# Mutating an antibody against a Curtobacterium CdiI immunity protein

The surface this antibody covered had two characters. Under the heavy chain lay a stretch of loop and short helix rich in aspartates, with a tryptophan among them. Under the light chain lay a mostly uncharged helical face of alanines, prolines, a glycine and polar side chains. Both belonged to a CdiI immunity protein domain-containing protein from Curtobacterium, possibly just one domain of it.

Target sequence: MDFEALKARTPAISSILSGAFHQDWQDDWDSAEDVWRAAIDDAPSPQISQLDADSALLIEHLHTDADVLRFISVNASGFSPQLDAMREPRQWLRTLHARVQTRTDREGAL

Starting antibody Fv: VH: QVQLQESGPGLVKPSETLSLTCTVSGSSGGIKRVHWVRQPPGKGLEGLGVIRRDGEAYYNSALMSRVTISKDNSKSQVSLKMSSLTAADTAVYYCARRLGLAPMGVWGQGTTVTVSS VL: DIQMTQSPSSLSASLGDRVTISCSASQGISNILNWYQQKPDGTVKLLIYYALMLNSGVPSRFSGSGSGTDYTLTISSLQPEDIATYYCQQSYSDPATFGGGTKLEIK

In silico complex, binder last:
């Protein structure tokens, strides 16, 4: 797996991991849940299609806990699924994907 | 909603010390990362420094000998002090911080400081 | 401090033109690069954060791109309300630093 290529192909989720969750992210945020709420649940409409495409691609390619951790590492992220979300890495990825799907459904539900 | 408001003197004399206050409202959990930015007349935006949640401050290297940033969580205030003022320090001074994912997504209205004899 | 070099310093374009503004950092900033619009009245508005994320309420004609040290703001079709000065700013390393600005005018 070329994790750098996957990072480039998932710009919205990668920007959250590398940007919002930069090495000093706790100077800006009370919790990781607050970051994901702002980034996913409250995502502006223009960002939704990219988030949806990114999360689908990550579920397709990241099959193991090690794969998820490598993807987080290539983003130089300060986020830890185990420490900040109390979930094993693949379990966290499934919850992220479900969260994006919920936001996407809300956008398209008419 | 998070709001920022700068306050301080509008006119100060050369060689004196500028003292400005940024009052942060609409936020909980103590004062998070706050930036000070200025803009001299007809010039661009210049970052002066930042204070982090833990109280550690980082300064623009060109100004660091003259600038001090501090905060008081109980008053919800961030302070800027700048010593040895010259006419070049005449500017509008802003404080800014994060809004949602957006770094510096919320700015104060700005306060004009004129350094003149 | 990370130096931000912005070009051009000023730009004239016609309505409907594609406009690009460049920003270069003195070191890699990992896409932690933001773009601001300052209207003639002095109001500063965040357009794009983390190189490519469009801020809420910003028209889709604005987009950002780039990586490493080199970043670009694009306006796909210039509108009259886009008359402003544009700044890039890094938030990768404290203290945050700004580019010198690009003043955009309509021909």
């Amino acid at each position: 797996m070329d994790f750098e290529a996957l990072k480039a192909r998932t710009p919205a989720i990668s920007s959250i991991l590398s940007g919002a969750f930069h090495q000093d992210w706790q100077d800006d945020w009370d919790s990781a849940e607050d970051v994901w709420r702002a980034a996913i649940d409250d995502a502006p409409s223009p960002q939704i299609s990219q988030l949806d495409a990114d999360s689908a691609l990550l579920i397709e390619h990241l099959h193991t806990d090690a794969d998820v951790l490598r993807f987080i590492s290539v983003n130089a992220s300060g986020f830890s699924p185990q420490l900040d979300a109390m979930r094993e890495p693949r379990q966290w990825l499934r919850t992220l994907h479900a969260r994006v799907q919920t936001r996407t459904d809300r956008e398209g539900a008419l | 909603q998070v709001q920022l408001q700068e306050s301080g003197p509008g006119l100060v004399k050369p060689s004196e010390t500028l003292s400005l206050t940024c009052t942060v409202s609409g936020s909980s959990g103590g004062i998070k990362r706050v930036h000070w930015v200025r803009q001299p007349p007809g010039k661009g935006l210049e970052g002066l420094g930042v204070i982090r949640r833990d109280g550690e401050a980082y300064y623009n290297s060109a100004l660091m000998s003259r600038v001090t940033i501090s905060k008081d969580n109980s008053k919800s205030q961030v302070s800027l002090k700048m010593s040895s003022l010259t006419a070049a320090d005449t500017a509008v001074y802003y404080c800014a911080r994060r809004l949602g994912l957006a770094p510096m997504g919320v700015w104060g209205q700005g306060t004009t400081v004129t350094v003149s004899s | 401090d990370i130096q931000m070099t912005q070009s051009p310093s000023s730009l004239s374009a016609s309505l409907g033109d594609r406009v690009t503004i460049s920003c270069s950092a003195s070191q890699g900033i990992s896409n932690i690069l933001n773009w601001y619009q300052q209207k003639p009245d002095g109001t500063v508005k965040l357009l794009i954060y983390y190189a490519l994320m469009l801020n809420s309420g910003v028209p889709s004609r604005f987009s950002g791109s780039g990586s490493g040290t080199d970043y670009t703001l694009t306006i796909s079709s210039l509108q009259p309300e886009d008359i402003a000065t544009y700044y890039c700013q890094q938030s990768y390393s404290d203290p945050a630093t700004f580019g010198g600005g690009t003043k955009l005018e309509i021909k």

All structures and binding changes here came from a computational model, and none was measured. Numbering runs sequentially along each chain. Antibody residues are marked heavy or light, and unmarked residues belong to the target.

## Light Ile32 to Arg

Light Ile32, in CDR-L1, rested against Gly19. With arginine there, predicted affinity rose relative to the starting design.

The arginine kept Gly19 and extended to His22, while heavy Arg33 lost some packing against Asp28. Extra reach may have helped in this setting, though the contacts did not establish the cause. The mutation was carried forward.

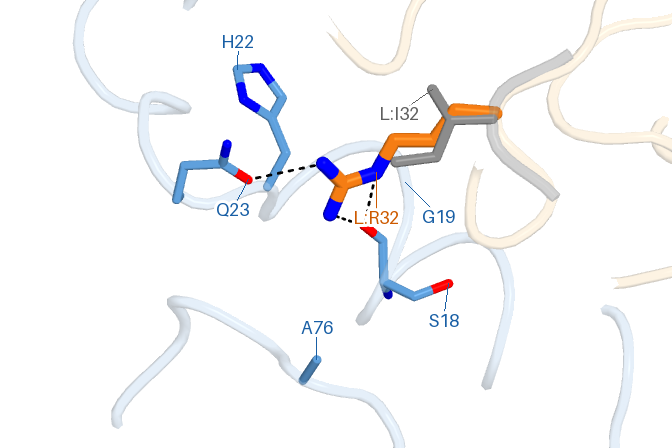
Light Ile32 to Arg near Gly19 and His22, with the old side chain gray, the new one orange and target residues blue. The close-ups each come from a single predicted structure, whose polar contacts are dashed; the discussion ignores those that don't recur across predictions.

## Heavy Arg53 to Phe and light Tyr49 to Ser

Heavy Arg53, in CDR-H2, formed a salt bridge with Asp30, lay against Asp27 and hydrogen-bonded to the Gln26 backbone. Light Tyr49, a framework residue, hydrogen-bonded to Gln47. The pair of mutations made the modelled antibody far less sticky than the best design so far.

The phenylalanine only grazed Asp27, and the serine made no lasting target contact. Removing a positive charge from an acidic patch was plausibly costly, but either mutation could have contributed. Both were dropped.

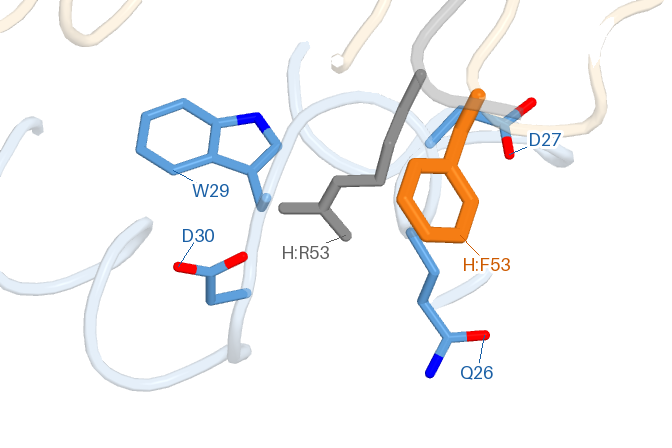
Heavy Arg53 to Phe beside Gln26, Asp27, Trp29 and Asp30.

## Light Ser30 to Asn and light Leu52 to Phe

Light Ser30, in CDR-L1, brushed Ser18, and light Leu52, in CDR-L2, sat against Pro11. The result of mutating both was an improvement in predicted binding.

The asparagine hydrogen-bonded to the Asn75 backbone, the phenylalanine stayed on Pro11, and the light Tyr50 backbone gained a hydrogen bond to Ser15. The amide's longer reach may have mattered, although neither mutation was tested alone. Both were kept.

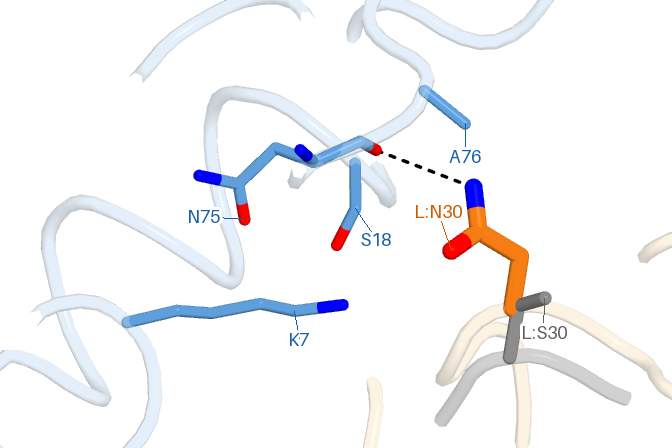
Light Ser30 to Asn with Lys7, Ser18, Asn75 and Ala76.

## Light Ser56 to Asp

Light Ser56 lay against Pro44 at the end of CDR-L2. With aspartate in its place, computed engagement was roughly preserved.

The aspartate also touched Pro44, and heavy Arg53 picked up a hydrogen bond to the Trp29 backbone. The new charge apparently found neither a partner nor a conflict. Serine stayed.

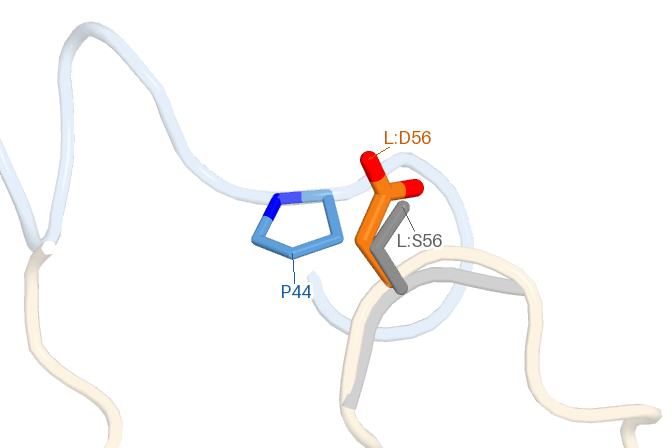
Light Ser56 to Asp next to Pro44.

## Light Arg32 to Val

In the best design so far, light Arg32 lay against Gly19 and His22, hydrogen-bonding to the glycine's backbone and to the histidine. Valine left predicted affinity about where it was.

It only skimmed Ser18 and Gly19, while the light Asn30 backbone bonded to Ser18 and heavy Arg53 to the Trp29 backbone. Those gains may have compensated, and the arginine's contacts seemed dispensable in this background. Arginine nevertheless remained.

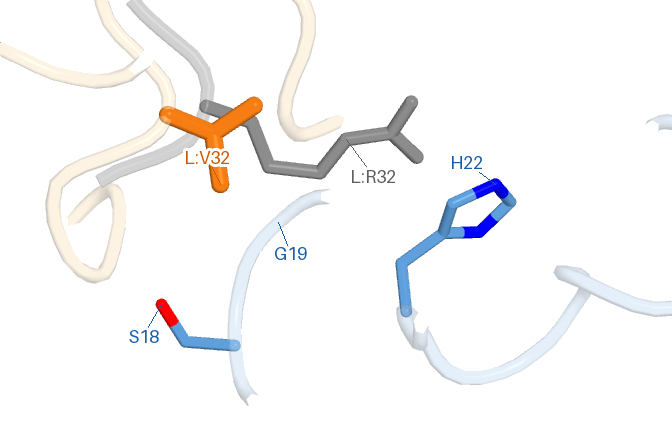
Light Arg32 to Val near Ser18, Gly19 and His22.

## Light Tyr49 to Leu and light Tyr50 to Thr

Light Tyr49 hydrogen-bonded to Gln47. Light Tyr50, in CDR-L2, covered Gly19 and Ala20 and bonded to Ser15 through its backbone. Replacing both rendered the antibody much less sticky in the model.

The leucine had no stable target contact, and the threonine kept Ser15 and Gly19 but lost Ala20. Glycine and alanine leave room for a broad ring, which threonine probably could not fill, although the lost Gln47 bond might also have mattered. Both tyrosines stayed.

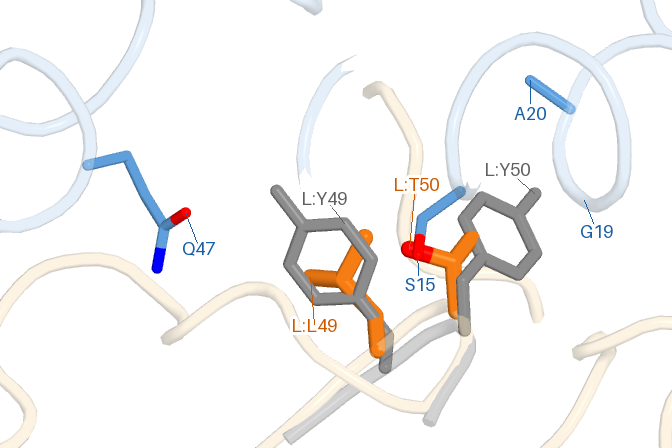
Light Tyr49 to Leu and light Tyr50 to Thr with Ser15, Gly19, Ala20 and Gln47.

## Heavy Arg52 to Asp and heavy Arg98 to Phe

Heavy Arg52, in CDR-H2, leaned on Asp27. Heavy Arg98, in CDR-H3, lay against Trp29 and hydrogen-bonded to the Asp28 backbone. Together, the mutations brought a large loss of predicted binding.

The model could not place this variant reliably, so its contacts were unknown. Removing two positive charges and adding a negative one likely made a poor match for the aspartates. The variant was discarded.

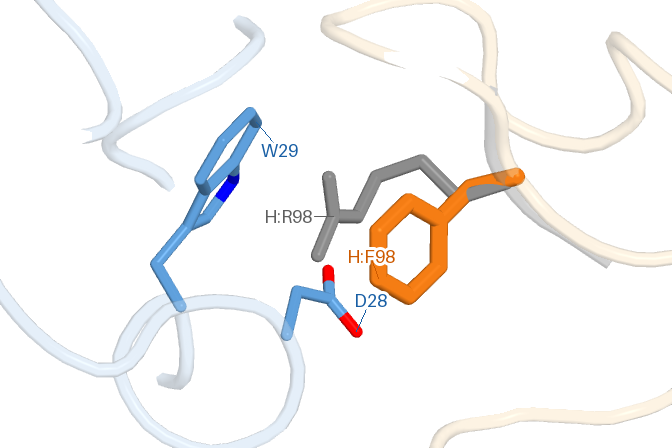
Heavy Arg98 to Phe with Asp28 and Trp29.

## Light Tyr50 to Arg

This variant changed only light Tyr50, with its ring over Gly19 and Ala20 and its backbone bond to Ser15. With arginine, expected engagement was severely impaired.

No trustworthy bound arrangement emerged. Alongside the threonine variant, this suggested that the shallow, uncharged patch preferred a flat ring to a small or charged side chain. Tyrosine was retained.

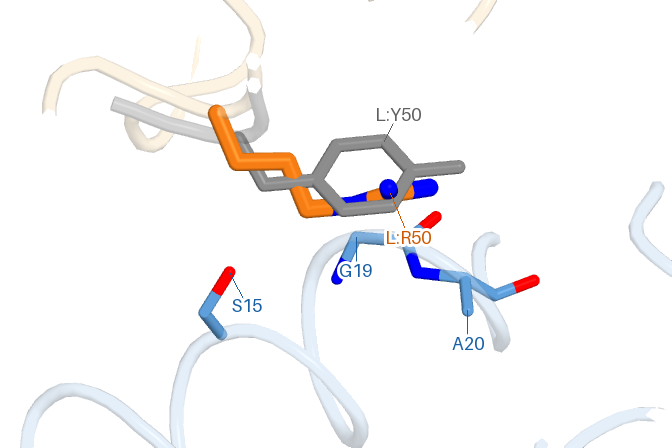
Light Tyr50 to Arg near Ser15, Gly19 and Ala20.

## Light Arg32 to Ser and light Phe52 to Val

Light Arg32 contacted Gly19 and His22, and light Phe52 rested on Pro11. With both shortened, predicted affinity was neither clearly raised nor lowered.

The serine made only glancing contact with Ser18 and Gly19, and the valine still met Pro11. Neither position appeared to need a large side chain here. The best design so far stood.

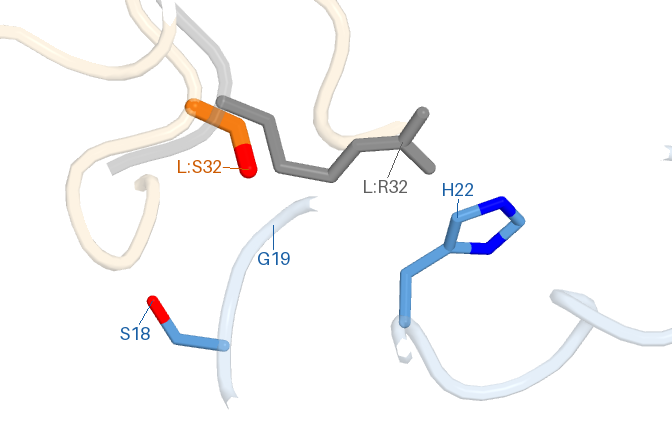
Light Arg32 to Ser near Ser18, Gly19 and His22.

## Light Ser56 to Ile

Light Ser56, the neighbor of Pro44, next became isoleucine. The modelled antibody was about as sticky as before.

The isoleucine kept Pro44, light Phe52 added Ala12 and Gln50, and heavy Arg53 bonded to the Trp29 backbone. With polar, acidic and hydrophobic residues faring alike, this position probably contributed little. Serine was kept.

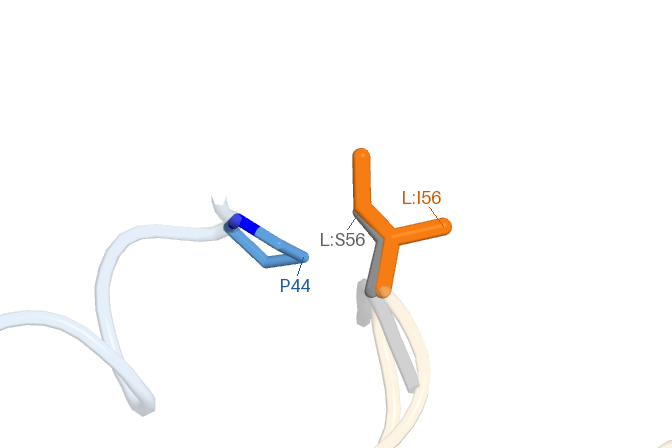
Light Ser56 to Ile next to Pro44.

## Heavy Arg53 to His and light Met53 to Phe

Heavy Arg53 gripped Asp27 through packing and backbone hydrogen bonds and formed a salt bridge with Asp30. Light Met53, in CDR-L2, nestled among Ala12, Ser15 and Gln47. Mutating both led to a loss of computed binding.

The histidine stayed against Asp27 but lacked the salt bridge. The phenylalanine added Ile16, while light Tyr49 lost Gln47 and light Ser56 lost Pro44. Missing charge, crowding by the ring or both could have been responsible. Neither mutation was kept.

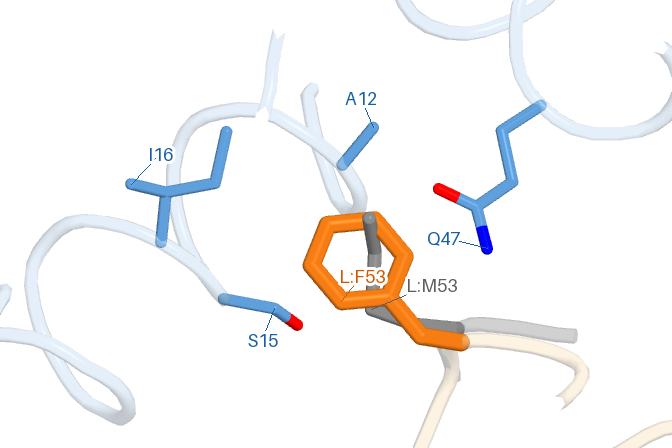
Light Met53 to Phe among Ala12, Ser15, Ile16 and Gln47.

## Heavy Asp54 to Ser and light Met53 to Leu

Heavy Asp54, in CDR-H2, sat close to the similarly charged Asp27, and light Met53 touched Ala12, Ser15 and Gln47. With both replaced, predicted engagement was enhanced.

The serine's backbone hydrogen-bonded to Asp27, and the leucine kept the methionine's partners. Nearby, heavy Arg52 settled against Asp24, heavy Arg53 bonded to the Trp29 backbone, and heavy Leu101 traded Ala38 for Ala20. Relief of charge repulsion was a plausible explanation, but the leucine's share could not be separated. Both were carried forward.

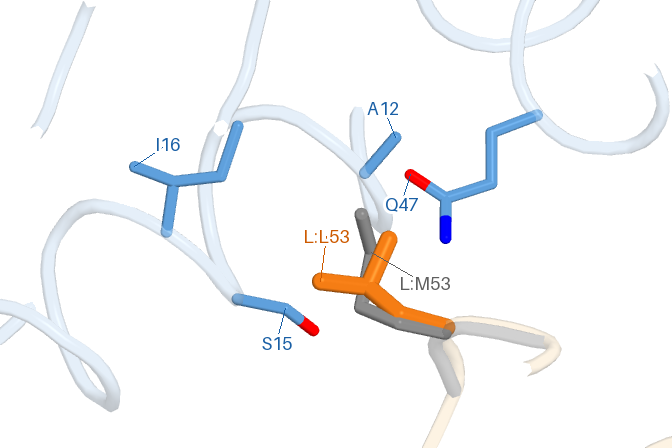
Light Met53 to Leu among Ala12, Ser15, Ile16 and Gln47.

## Light Leu53 to Ile

Light Leu53 now lay among Ala12, Ser15 and Gln47. Its isomer, isoleucine, lowered predicted affinity relative to the best design so far.

The isoleucine lost Ala12, as did light Phe52, and light Tyr49 lost its bond to Gln47. Branching closer to the backbone probably suited this niche less well, implying that shape mattered as well as hydrophobicity. Leucine stayed.

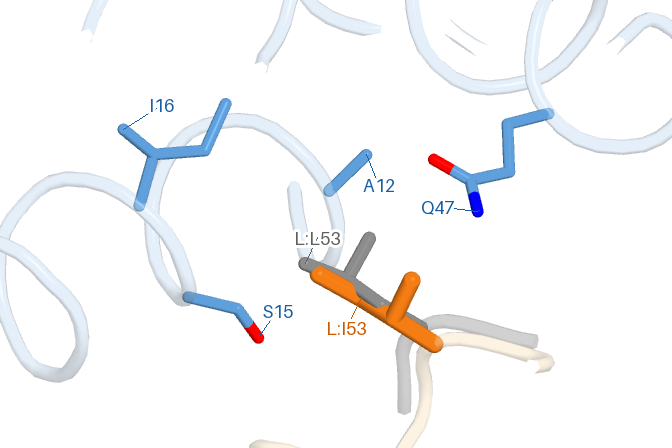
Light Leu53 to Ile among Ala12, Ser15, Ile16 and Gln47.

## Heavy Leu101 to Tyr and light Leu53 to Lys

Heavy Leu101, in CDR-H3, occupied a hydrophobic site formed by Ala20, Trp29 and Ala39, while light Leu53 met Ala12, Ser15 and Gln47. The double mutation made the modelled antibody far less sticky.

The tyrosine added Ile16 and Ala38, and the lysine exchanged the leucine's packing for a hydrogen bond to Ser15. Backbone bonds from heavy Arg53 to Asp27 and from light Tyr50 to Ser15 disappeared. The ring may have wedged the partners apart, or the charge may have suited its niche poorly. Both were dropped.

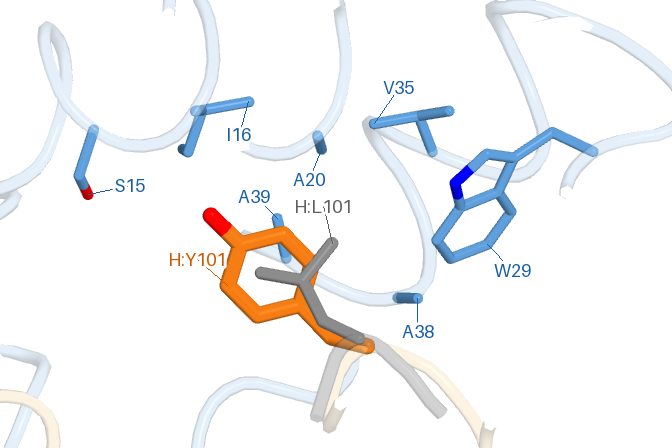
Heavy Leu101 to Tyr with Ile16, Ala20, Trp29, Ala38 and Ala39.

## Heavy Gly100 to Asp and heavy Leu101 to Thr

Heavy Gly100 lightly touched Trp29 and Ala38, beside heavy Leu101 and its contacts with Ala20, Trp29 and Ala39. The result of these mutations was a decline in predicted binding.

The aspartate remained marginal, the threonine kept the leucine's partners and added Ala38, and heavy Arg52 lost its packing against Asp24. These contacts explained little. Added negative charge, lost glycine flexibility or a more polar residue at the hydrophobic site could each have hurt. Neither mutation was adopted.

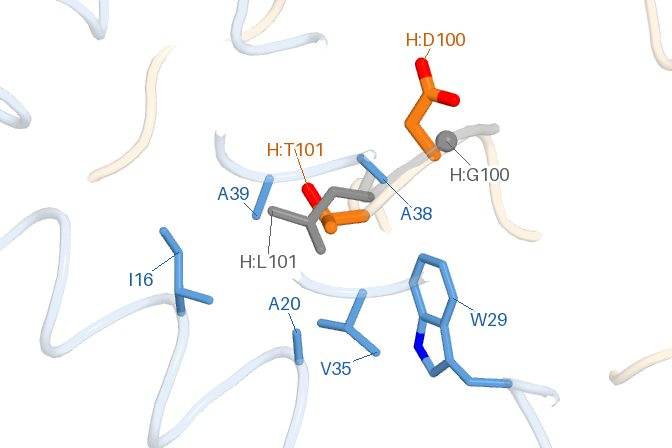
Heavy Gly100 to Asp and heavy Leu101 to Thr with Ala20, Trp29, Ala38 and Ala39.

## The final design

The best design overall combined heavy Asp54 to Ser with light Ser30 to Asn, Ile32 to Arg, Leu52 to Phe and Met53 to Leu. It was predicted to bind far better than the start, with a confidently modelled interface.

Final sequence: VH: QVQLQESGPGLVKPSETLSLTCTVSGSSGGIKRVHWVRQPPGKGLEGLGVIRRSGEAYYNSALMSRVTISKDNSKSQVSLKMSSLTAADTAVYYCARRLGLAPMGVWGQGTTVTVSS VL: DIQMTQSPSSLSASLGDRVTISCSASQGINNRLNWYQQKPDGTVKLLIYYAFLLNSGVPSRFSGSGSGTDYTLTISSLQPEDIATYYCQQSYSDPATFGGGTKLEIK

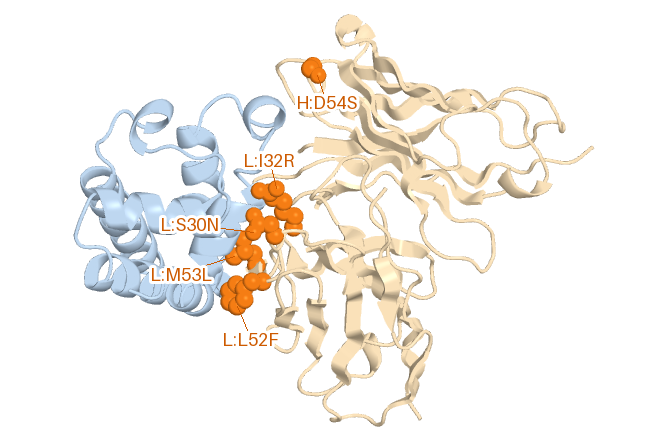
The final complex, with the target pale blue, the antibody pale orange and side chains that differ from the start as orange spheres.

## What this target wanted

At the acidic patch, the predictions favored positive charge. Heavy Arg33, Arg52 and Arg53 formed salt bridges with Asp28, Asp24 and Asp30 respectively, and heavy Arg98 met the Asp28 backbone and Trp29. Neutral serine suited heavy position 54, and leucine suited the hydrophobic site at heavy 101, although all mutations at these heavy positions came in pairs.

On the helical face, the predictions favored a well-fitting shape: tyrosine at light 50 over Gly19 and Ala20, and leucine at light 53 against Ala12. The best design also kept light Tyr49 bonded to Gln47 and used light Asn30 to reach Lys7 and Asn75. Light positions 32, 52 and 56 were more forgiving.

The changes to avoid, by these predictions, were removing heavy arginines, putting acids near the target's aspartates, replacing the light tyrosines, and placing isoleucine, or possibly a ring or charge, at light 53.